# Side-chain replacements in a nanobody against an HPr family phosphocarrier

The target was an HPr family phosphocarrier from Bacillota. The site comprised helical residues, the adjacent edge of a β-sheet and nearby loops.

Target sequence: MIVRELEVLNELGFHSRVACRITRSAGEFQSSVHVKKNGQSFDLKNVTGVMMANAKHGDVVTVEIEGPDEEAAAAAMEKLFAEKFGER

Starting nanobody (VHH): EVQLVESGGGLVQPGGSLRLSCAASGRISSSYIFGWFRQAPGQEREFVALIYLRDGSTDYSDSAKGRFTISRDNAKNTVYLQMNSLKPEDTGVYFCAALDEEDPDLSYWGQGTQVTVSS

Backbone model:
Amino acid sequence: MIVRELEVLNELGFHSRVACRITRSAGEFQSSVHVKKNGQSFDLKNVTGVMMANAKHGDVVTVEIEGPDEEAAAAAMEKLFAEKFGER
Amino acid sequence: EVQLVESGGGLVQPGGSLRLSCAASGRISSSYIFGWFRQAPGQEREFVALIYLRDGSTDYSDSAKGRFTISRDNAKNTVYLQMNSLKPEDTGVYFCAALDEEDPDLSYWGQGTQVTVSS
């Protein structure tokens, strides 16, 4: 299992367009990808789950990745967050 | 398998209150998370509030904290959003959503109810 602390850098945070981008990226991997917030787990492969996580600009979220391709999935998540999900 | 129907929307003046209802039908267990989302015309749908059925814990967006309260009525299989001190910025279509933590590929959305805050 890989654990990453990732900062939400885009101005609008986890809104519906970002949720779709996250889900699309996470869905390319066999590994599970979850965000932990307030003791709760949200599946990053599910658009509703991503939006329910309610991450905002400046939040640091804990992302847990576990599976046969977990290193590639973790690298993909790190890159996606660093690129601000392709937005401001 | 799960169907969600929102009600309680309407036109209200700034500073007013509304209570939205989300009636759930179908098989609901304690593993479900219910949430409220809203969407203004031309904008992305945004998170408002959630409640975990397992223990009743809740979370709110920054814009909702202190003004909105999510709650549930287990006897009626219904989740509520009490909205106080409404502002024009709260205008939009409010959607109820449900997610099963034990099967996170399953999620459900209602059709939405319109809330308009205008003088």

Residues are numbered sequentially along each chain, not by an antibody scheme. Initially, binder Ile33, Phe37, Leu50 and Leu99 surrounded Met52 on a target helix, while binder Glu44 and Asp59 formed salt bridges with target Arg17 and Lys37, respectively. All structures were computer-generated, and effects on binding were predicted from them rather than measured. Each trial modified the best design so far, termed the current lead.

## Leu50Tyr

The prediction for Leu50Tyr was likely worse binding. In CDR2, Leu50 had rested against target Met52, a natural pairing of nonpolar side chains. The bulkier tyrosine variant could not be placed reliably on the target, so no new contacts were available to explain the loss. The starting design remained the current lead.

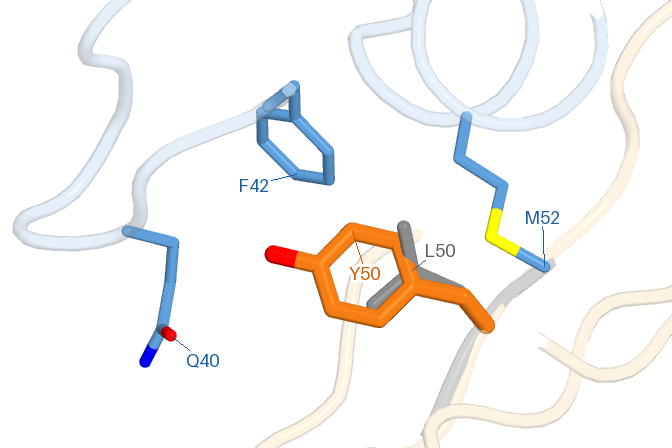
Leu50Tyr overlaid on the earlier pose, with the old side chain gray, the new one orange, and target Gln40, Phe42 and Met52 blue. Dashes in these pictures mark polar contacts in a single prediction; only those that persist from model to model count as bonds in the text.

## Phe34Asp + Leu50Ala

Modelled on the target, Phe34Asp + Leu50Ala was a probable impairment and was discarded. Phe34 in CDR1 had only grazed target Met52, whereas Leu50 had packed against it. No dependable pose emerged. Alanine may have left a gap, or aspartate may have disturbed the nanobody's hydrophobic core.

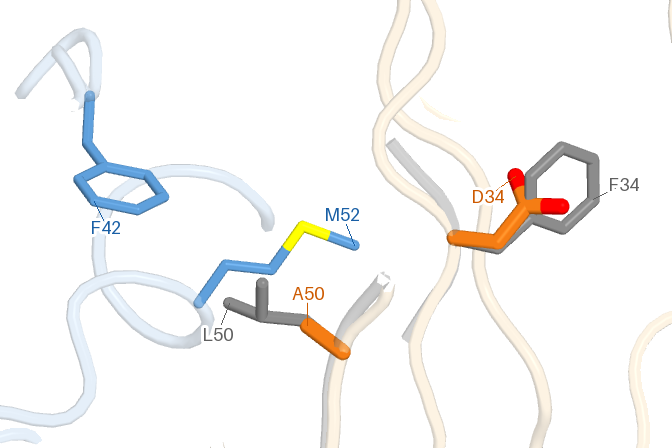
Phe34Asp + Leu50Ala overlaid on the earlier pose, beside target Phe42 and Met52.

## Leu50Tyr + Ser107Asp

Leu50Tyr + Ser107Asp left the nanobody a stronger predicted binder and became the current lead. Tyr50 kept leucine's contact with target Met52 and also reached target Phe42. In CDR3, Asp107 packed against and hydrogen-bonded to target Thr48, as serine had. Binder Phe37 and Leu99 gained contact with that threonine, and binder Phe47 with target Met52.

Since Leu50Tyr alone had fared worse, Ser107Asp made the difference in this background, perhaps because a carboxylate accepts hydrogen bonds more strongly than a hydroxyl.

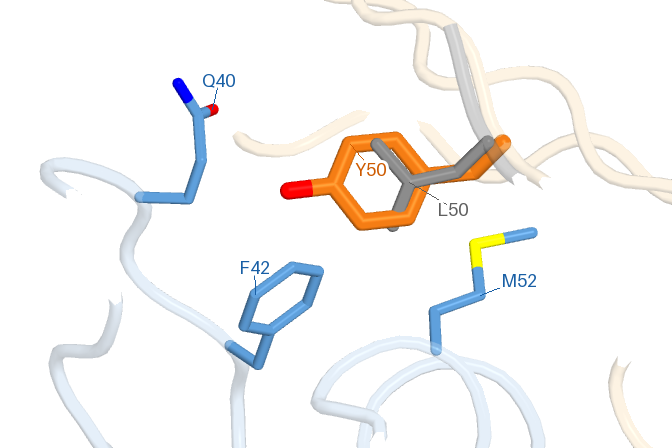
Leu50Tyr beside target Gln40, Phe42 and Met52.

## Tyr52Asp + Asp59His

For Tyr52Asp + Asp59His, the expectation was far worse binding, and neither was kept. In CDR2, Tyr52 had lain against target Gln40, while Asp59 had a salt bridge to target Lys37 and a hydrogen bond to target Asn54. The variant's placement was uncertain. Losing the charge pair was a plausible cost, although either replacement could have been responsible.

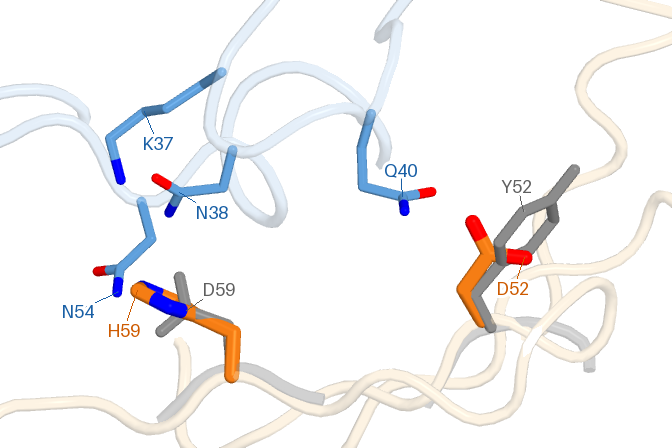
Tyr52Asp + Asp59His overlaid on the earlier pose, with target Lys37, Asn38, Gln40 and Asn54.

## Asp59Glu + Leu99Met

Asp59Glu + Leu99Met was computed to be a large impairment and was rejected. Asp59 had engaged target Lys37 and Asn54, and Leu99 in CDR3 had packed against target Thr48 and Met52. Although the replacements preserved charge and hydrophobicity, no reliable complex resulted, suggesting that length or shape mattered at one or both positions.

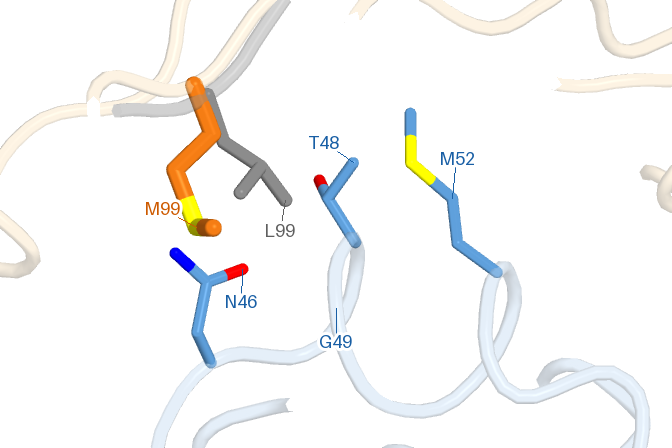
Leu99Met overlaid on the earlier pose, with target Asn46, Thr48, Gly49 and Met52.

## Pro104Ser + Leu106Thr

Pro104Ser + Leu106Thr made the nanobody a stronger binder in the model, and both were carried forward. In CDR3, Ser104 retained proline's packing against target Asp43 and its backbone hydrogen bond to target Asn46. It also added a hydrogen bond to that aspartate, which proline cannot donate. Binder residue 106 only brushed target Asn46 before and after. The new bond offered a plausible explanation, although the replacements were not separated.

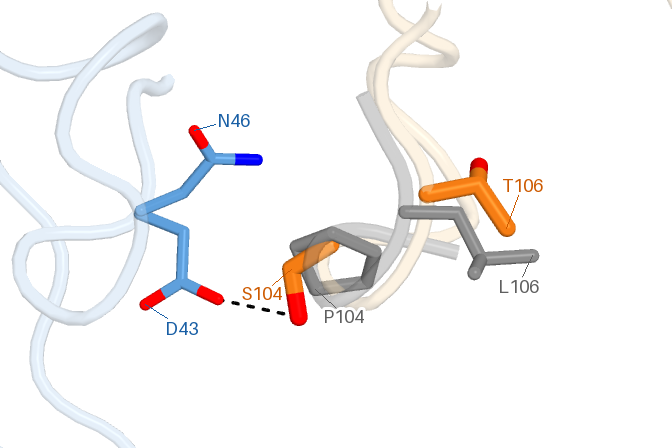
Pro104Ser + Leu106Thr beside target Asp43 and Asn46.

## Tyr52Thr

The prediction for Tyr52Thr was far better binding, making it the current lead. Threonine packed against target Gln40, as tyrosine had. Elsewhere, binder Ile33 lost contact with target Met52, and binder Glu101 lost a hydrogen bond to the backbone of target Ser41. These changes did not explain the gain. Possibly the compact side chain fitted more easily against the target strand.

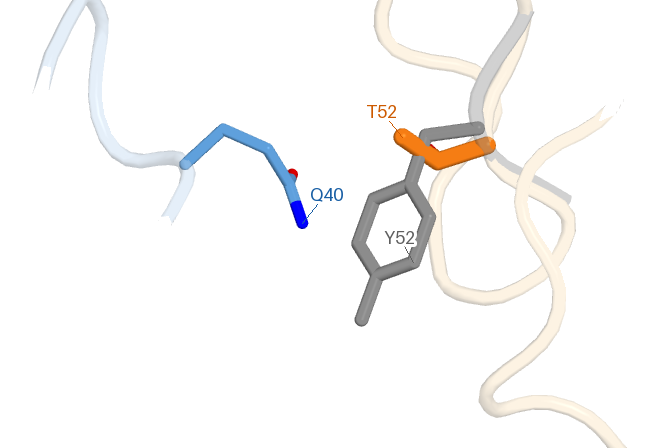
Tyr52Thr beside target Gln40.

## Ile33Val + Gly35Ala + Tyr50Ser

Modelling marked Ile33Val + Gly35Ala + Tyr50Ser as a severe impairment, and it was dropped. Ile33 in CDR1 had contacted target Phe42, Tyr50 had covered target Phe42 and Met52, and Gly35 had scarcely reached that methionine. No trustworthy pose was found. The variant may have lost packing through two smaller side chains, suffered crowding from the added methyl group, or both.

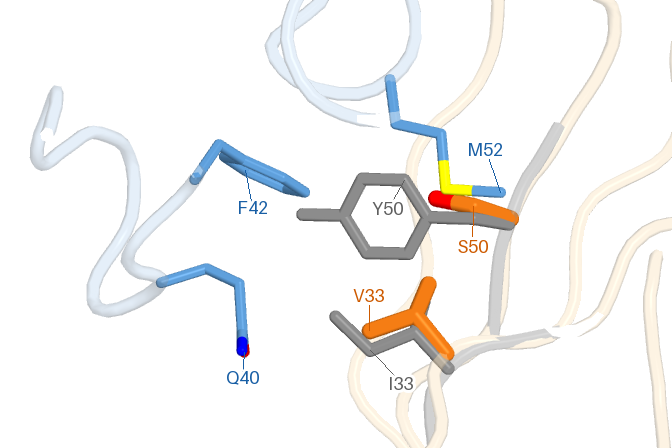
Ile33Val + Tyr50Ser overlaid on the earlier pose, with target Gln40, Phe42 and Met52.

## Gly35Met + Thr52His + Leu99Tyr

Gly35Met + Thr52His + Leu99Tyr left a far weaker predicted binder and was not retained. Met35 now packed against target Thr48, Met51 and Met52. Tyr99 exchanged leucine's contact with target Met52 for target Val47 and Met51, and added hydrogen bonds to target Thr48.

However, the pose shifted. Binder His52 had no stable partner, binder Phe37 lost target Met51, and binder Glu44 lost its hydrogen bond to target Ser16 and salt bridge to target Arg17. Extra central bulk apparently created contacts at the expense of established ones.

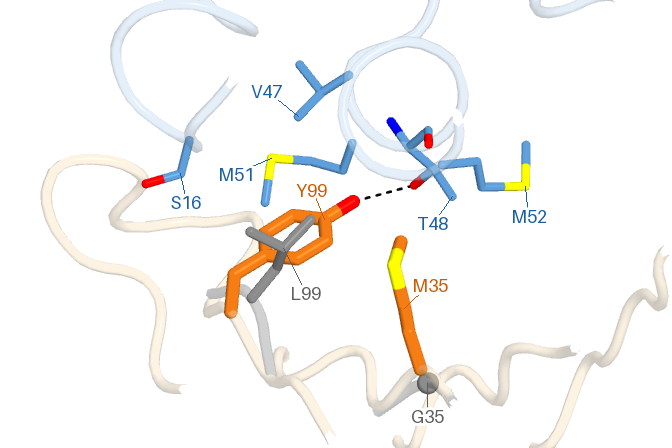
Gly35Met + Leu99Tyr, with the old binder overlaid on the new pose, beside target Ser16, Val47, Thr48, Met51 and Met52.

## Ala97Val + Glu101Thr + Asp105Ser

For Ala97Val + Glu101Thr + Asp105Ser, better binding was expected, and all three CDR3 replacements entered the current lead. Val97 packed against target Met52, which alanine had hardly reached. Thr101 grazed target Ser41 instead of Gln40, and Ser105 grazed target Asn46 where aspartate had lacked a steady partner.

Binder Ile33 regained target Met52, and binder Tyr50 and the Thr58 backbone formed hydrogen bonds to target Asn38. Binder Phe47 lost target Met51, and binder Asp59 lost its salt bridge. Fuller packing or less negative charge near target Asp43 could have contributed to the gain.

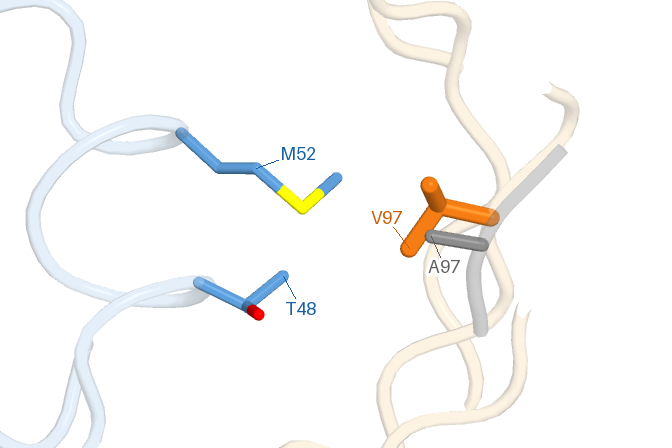
Ala97Val beside target Thr48 and Met52.

## Thr101Trp + Asp107Glu

On the modelled target, Thr101Trp + Asp107Glu was a probable impairment and was set aside. Trp101 replaced a marginal contact with packing against target Gln40, and Glu107 preserved aspartate's hydrogen bonds to target Asn46 and Thr48. Binder Asp59 recovered its salt bridge, but both bonds to target Asn38 disappeared, and binder Ile33 lost target Gln40. The larger side chains may have unsettled the fit along the sheet.

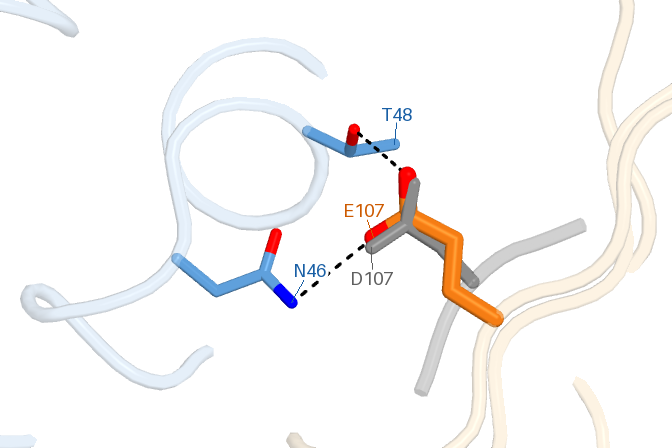
Asp107Glu beside target Asn46 and Thr48.

## Ile33Phe + Gly35His

Ile33Phe + Gly35His yielded a much weaker binder by prediction and was discarded. Ile33 had spanned target Gln40, Phe42 and Met52, with Gly35 at the fringe of that methionine. The variant had no convincing placement, possibly because two added rings exceeded the space available to CDR1.

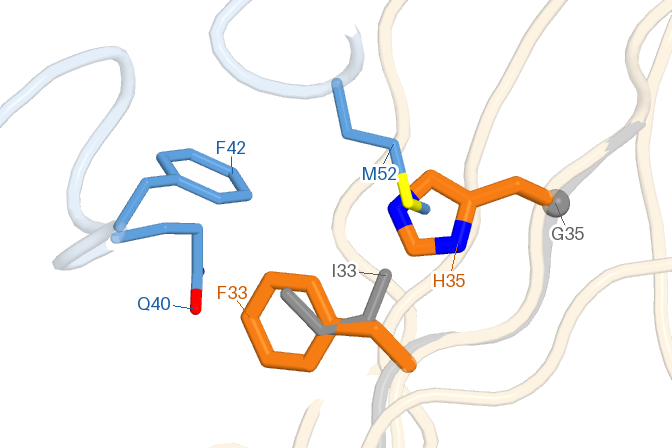
Ile33Phe + Gly35His overlaid on the earlier pose, with target Gln40, Phe42 and Met52.

## Leu99Phe

The computed verdict on Leu99Phe was likely worse binding, so leucine stayed. Leu99 had packed against target Phe42 and Met52. Phenylalanine kept the methionine but exchanged target Phe42 for target Asn46, Thr48 and Gly49. That more polar surface may have been poor compensation for a hydrophobic partner.

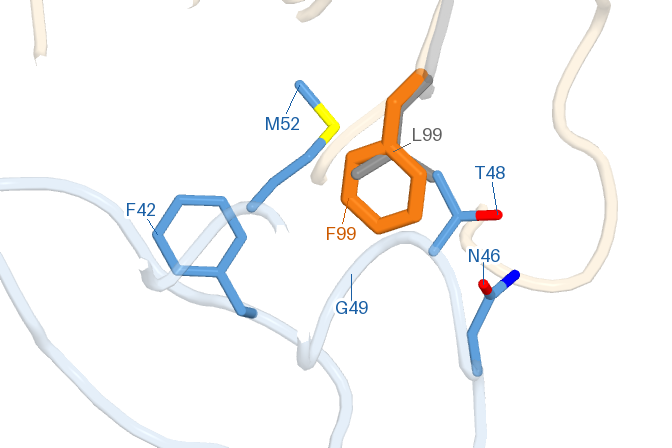
Leu99Phe beside target Phe42, Asn46, Thr48, Gly49 and Met52.

## Gly35Asn

Gly35Asn was predicted to be a large impairment and was rejected. Glycine had made minimal contact with target Met52, yet replacing it alone left no reliable pose. Together with the combinations containing alanine, methionine or histidine here, this suggested a need for either the space or the backbone flexibility that glycine provides.

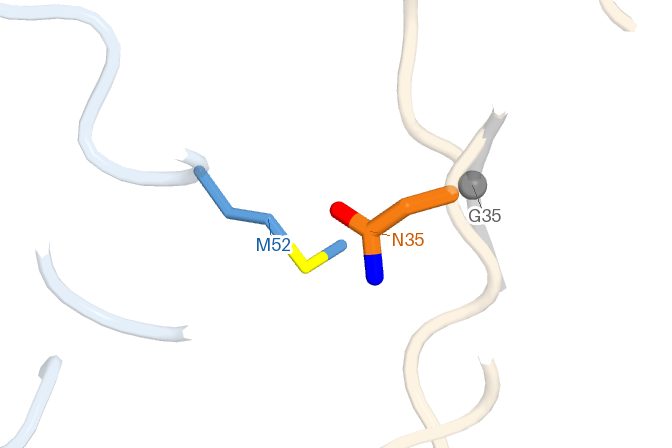
Gly35Asn overlaid on the earlier pose, beside target Met52.

## Ser57Asp + Leu99Ile + Thr101Ile

Ser57Asp + Leu99Ile + Thr101Ile left a weaker predicted binder, and the current lead stood. Binder residues 57 and 101 remained peripheral, near target Gln40 and Ser41. Ile99 kept target Phe42 and Met52 and added target Thr48. Binder Asp59 gained a hydrogen bond to target Asn38, but binder Tyr50 and Thr58 lost theirs, and binder Asp107 lost its bond to target Asn46. These polar losses may have outweighed the added packing.

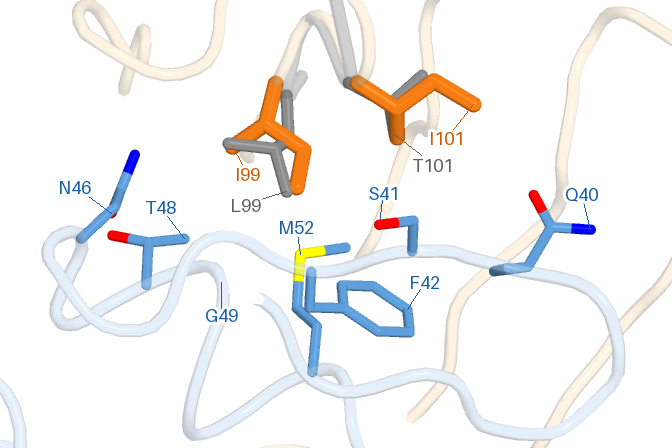
Leu99Ile + Thr101Ile beside target Gln40, Ser41, Phe42, Thr48 and Met52.

## Leu99Phe + Ser104Pro + Thr106Leu

Worse binding was expected for Leu99Phe + Ser104Pro + Thr106Leu, which was not kept. Phe99 retained target Phe42 and Met52 this time and added target Gly49. Restoring Pro104 removed the hydrogen bond to target Asp43, while Leu106 remained marginal. The result was consistent with that bond being useful, but Leu99Phe had also been unfavorable alone.

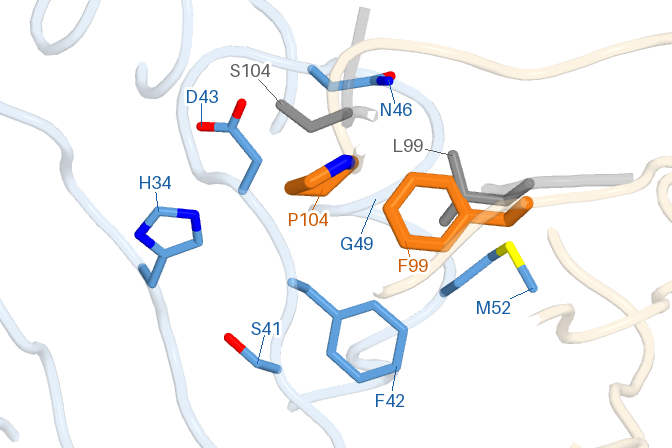
Leu99Phe + Ser104Pro beside target Phe42, Asp43, Asn46, Gly49 and Met52.

## Asp59Glu + Val97Trp + Ser104Asn

Asp59Glu + Val97Trp + Ser104Asn was modelled as a severe impairment and was dropped. The outgoing residues had engaged target Asn54, Met52 and Asp43, respectively, and the variant could not be positioned with confidence. Tryptophan may have overfilled the space occupied by valine, although Asp59Glu had also appeared in an earlier, strongly unfavorable pair.

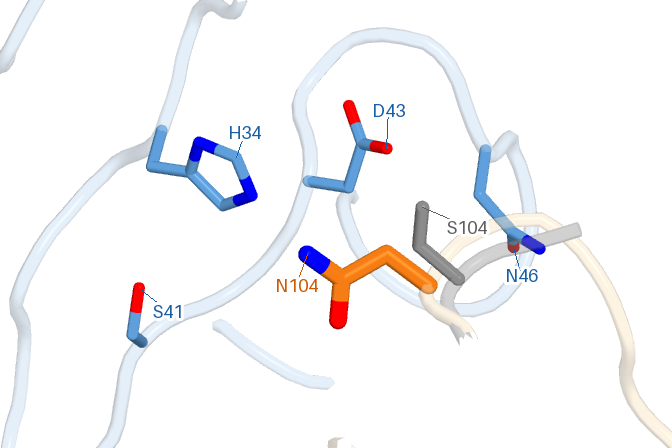
Ser104Asn overlaid on the earlier pose, with target His34, Ser41, Asp43 and Asn46.

## Tyr50His + Asp107Leu

Tyr50His + Asp107Leu made the nanobody a far weaker predicted binder and was rejected. His50 still packed against target Met52 and gained a hydrogen bond to its backbone, but lost target Asn38, Gln40 and Phe42. Leu107 touched target Thr48 without aspartate's hydrogen bonds. Binder Thr58 lost target Asn38, and binder Leu99 lost target Phe42. A restored salt bridge at binder Asp59 and a backbone bond from binder Tyr60 to target Lys56 apparently did not compensate.

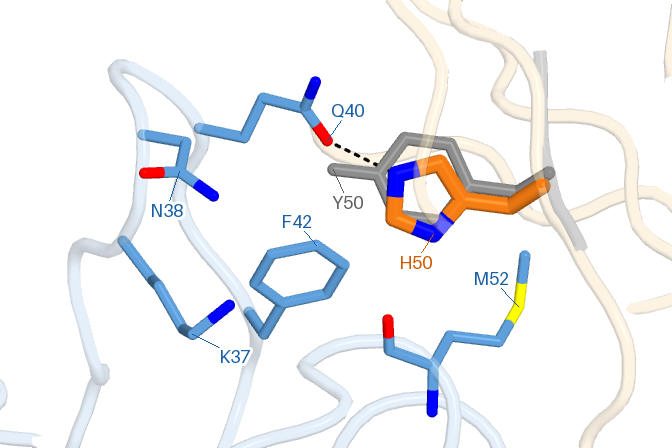
Tyr50His beside target Lys37, Asn38, Gln40, Phe42 and Met52.

## The resulting design and the target's preferences

The best design carried Leu50Tyr + Tyr52Thr + Ala97Val + Glu101Thr + Pro104Ser + Asp105Ser + Leu106Thr + Ser107Asp. It was predicted to bind far better than the start, through a confidently modelled interface.

Final sequence: EVQLVESGGGLVQPGGSLRLSCAASGRISSSYIFGWFRQAPGQEREFVAYITLRDGSTDYSDSAKGRFTISRDNAKNTVYLQMNSLKPEDTGVYFCVALDTEDSSTDYWGQGTQVTVSS

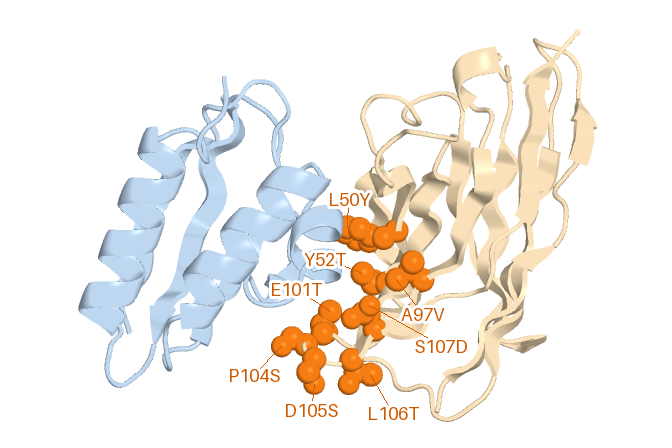
The final complex, with the target pale blue, the binder pale orange, and side chains differing from the start as orange spheres.

The predictions favored a closely fitted hydrophobic surface around target Met52 and Phe42, built from aliphatic binder residues Ile33, Val97 and Leu99 and aromatic Phe37, Phe47 and Tyr50, with binder Trp109 against target Thr48. Around this core they favored short polar side chains on the binder: Thr52 against target Gln40, Ser104 bonding to target Asp43, Asp107 to target Asn46 and Thr48, and Asp59 to target Asn54. Binder Tyr50 and the Thr58 backbone held target Asn38, while binder Glu44 and Asp62, never varied, paired with target Arg17 and Lys56.

The predictions disfavored every tested replacement of binder Gly35 or Leu99, as well as combinations that altered Asp59, shrank Tyr50, replaced Asp107 or introduced large rings at positions 33 and 97. Overall, they favored modest additions that preserved the central packing, and weighed against bulk that gained contacts while disrupting the surrounding hydrogen bonds.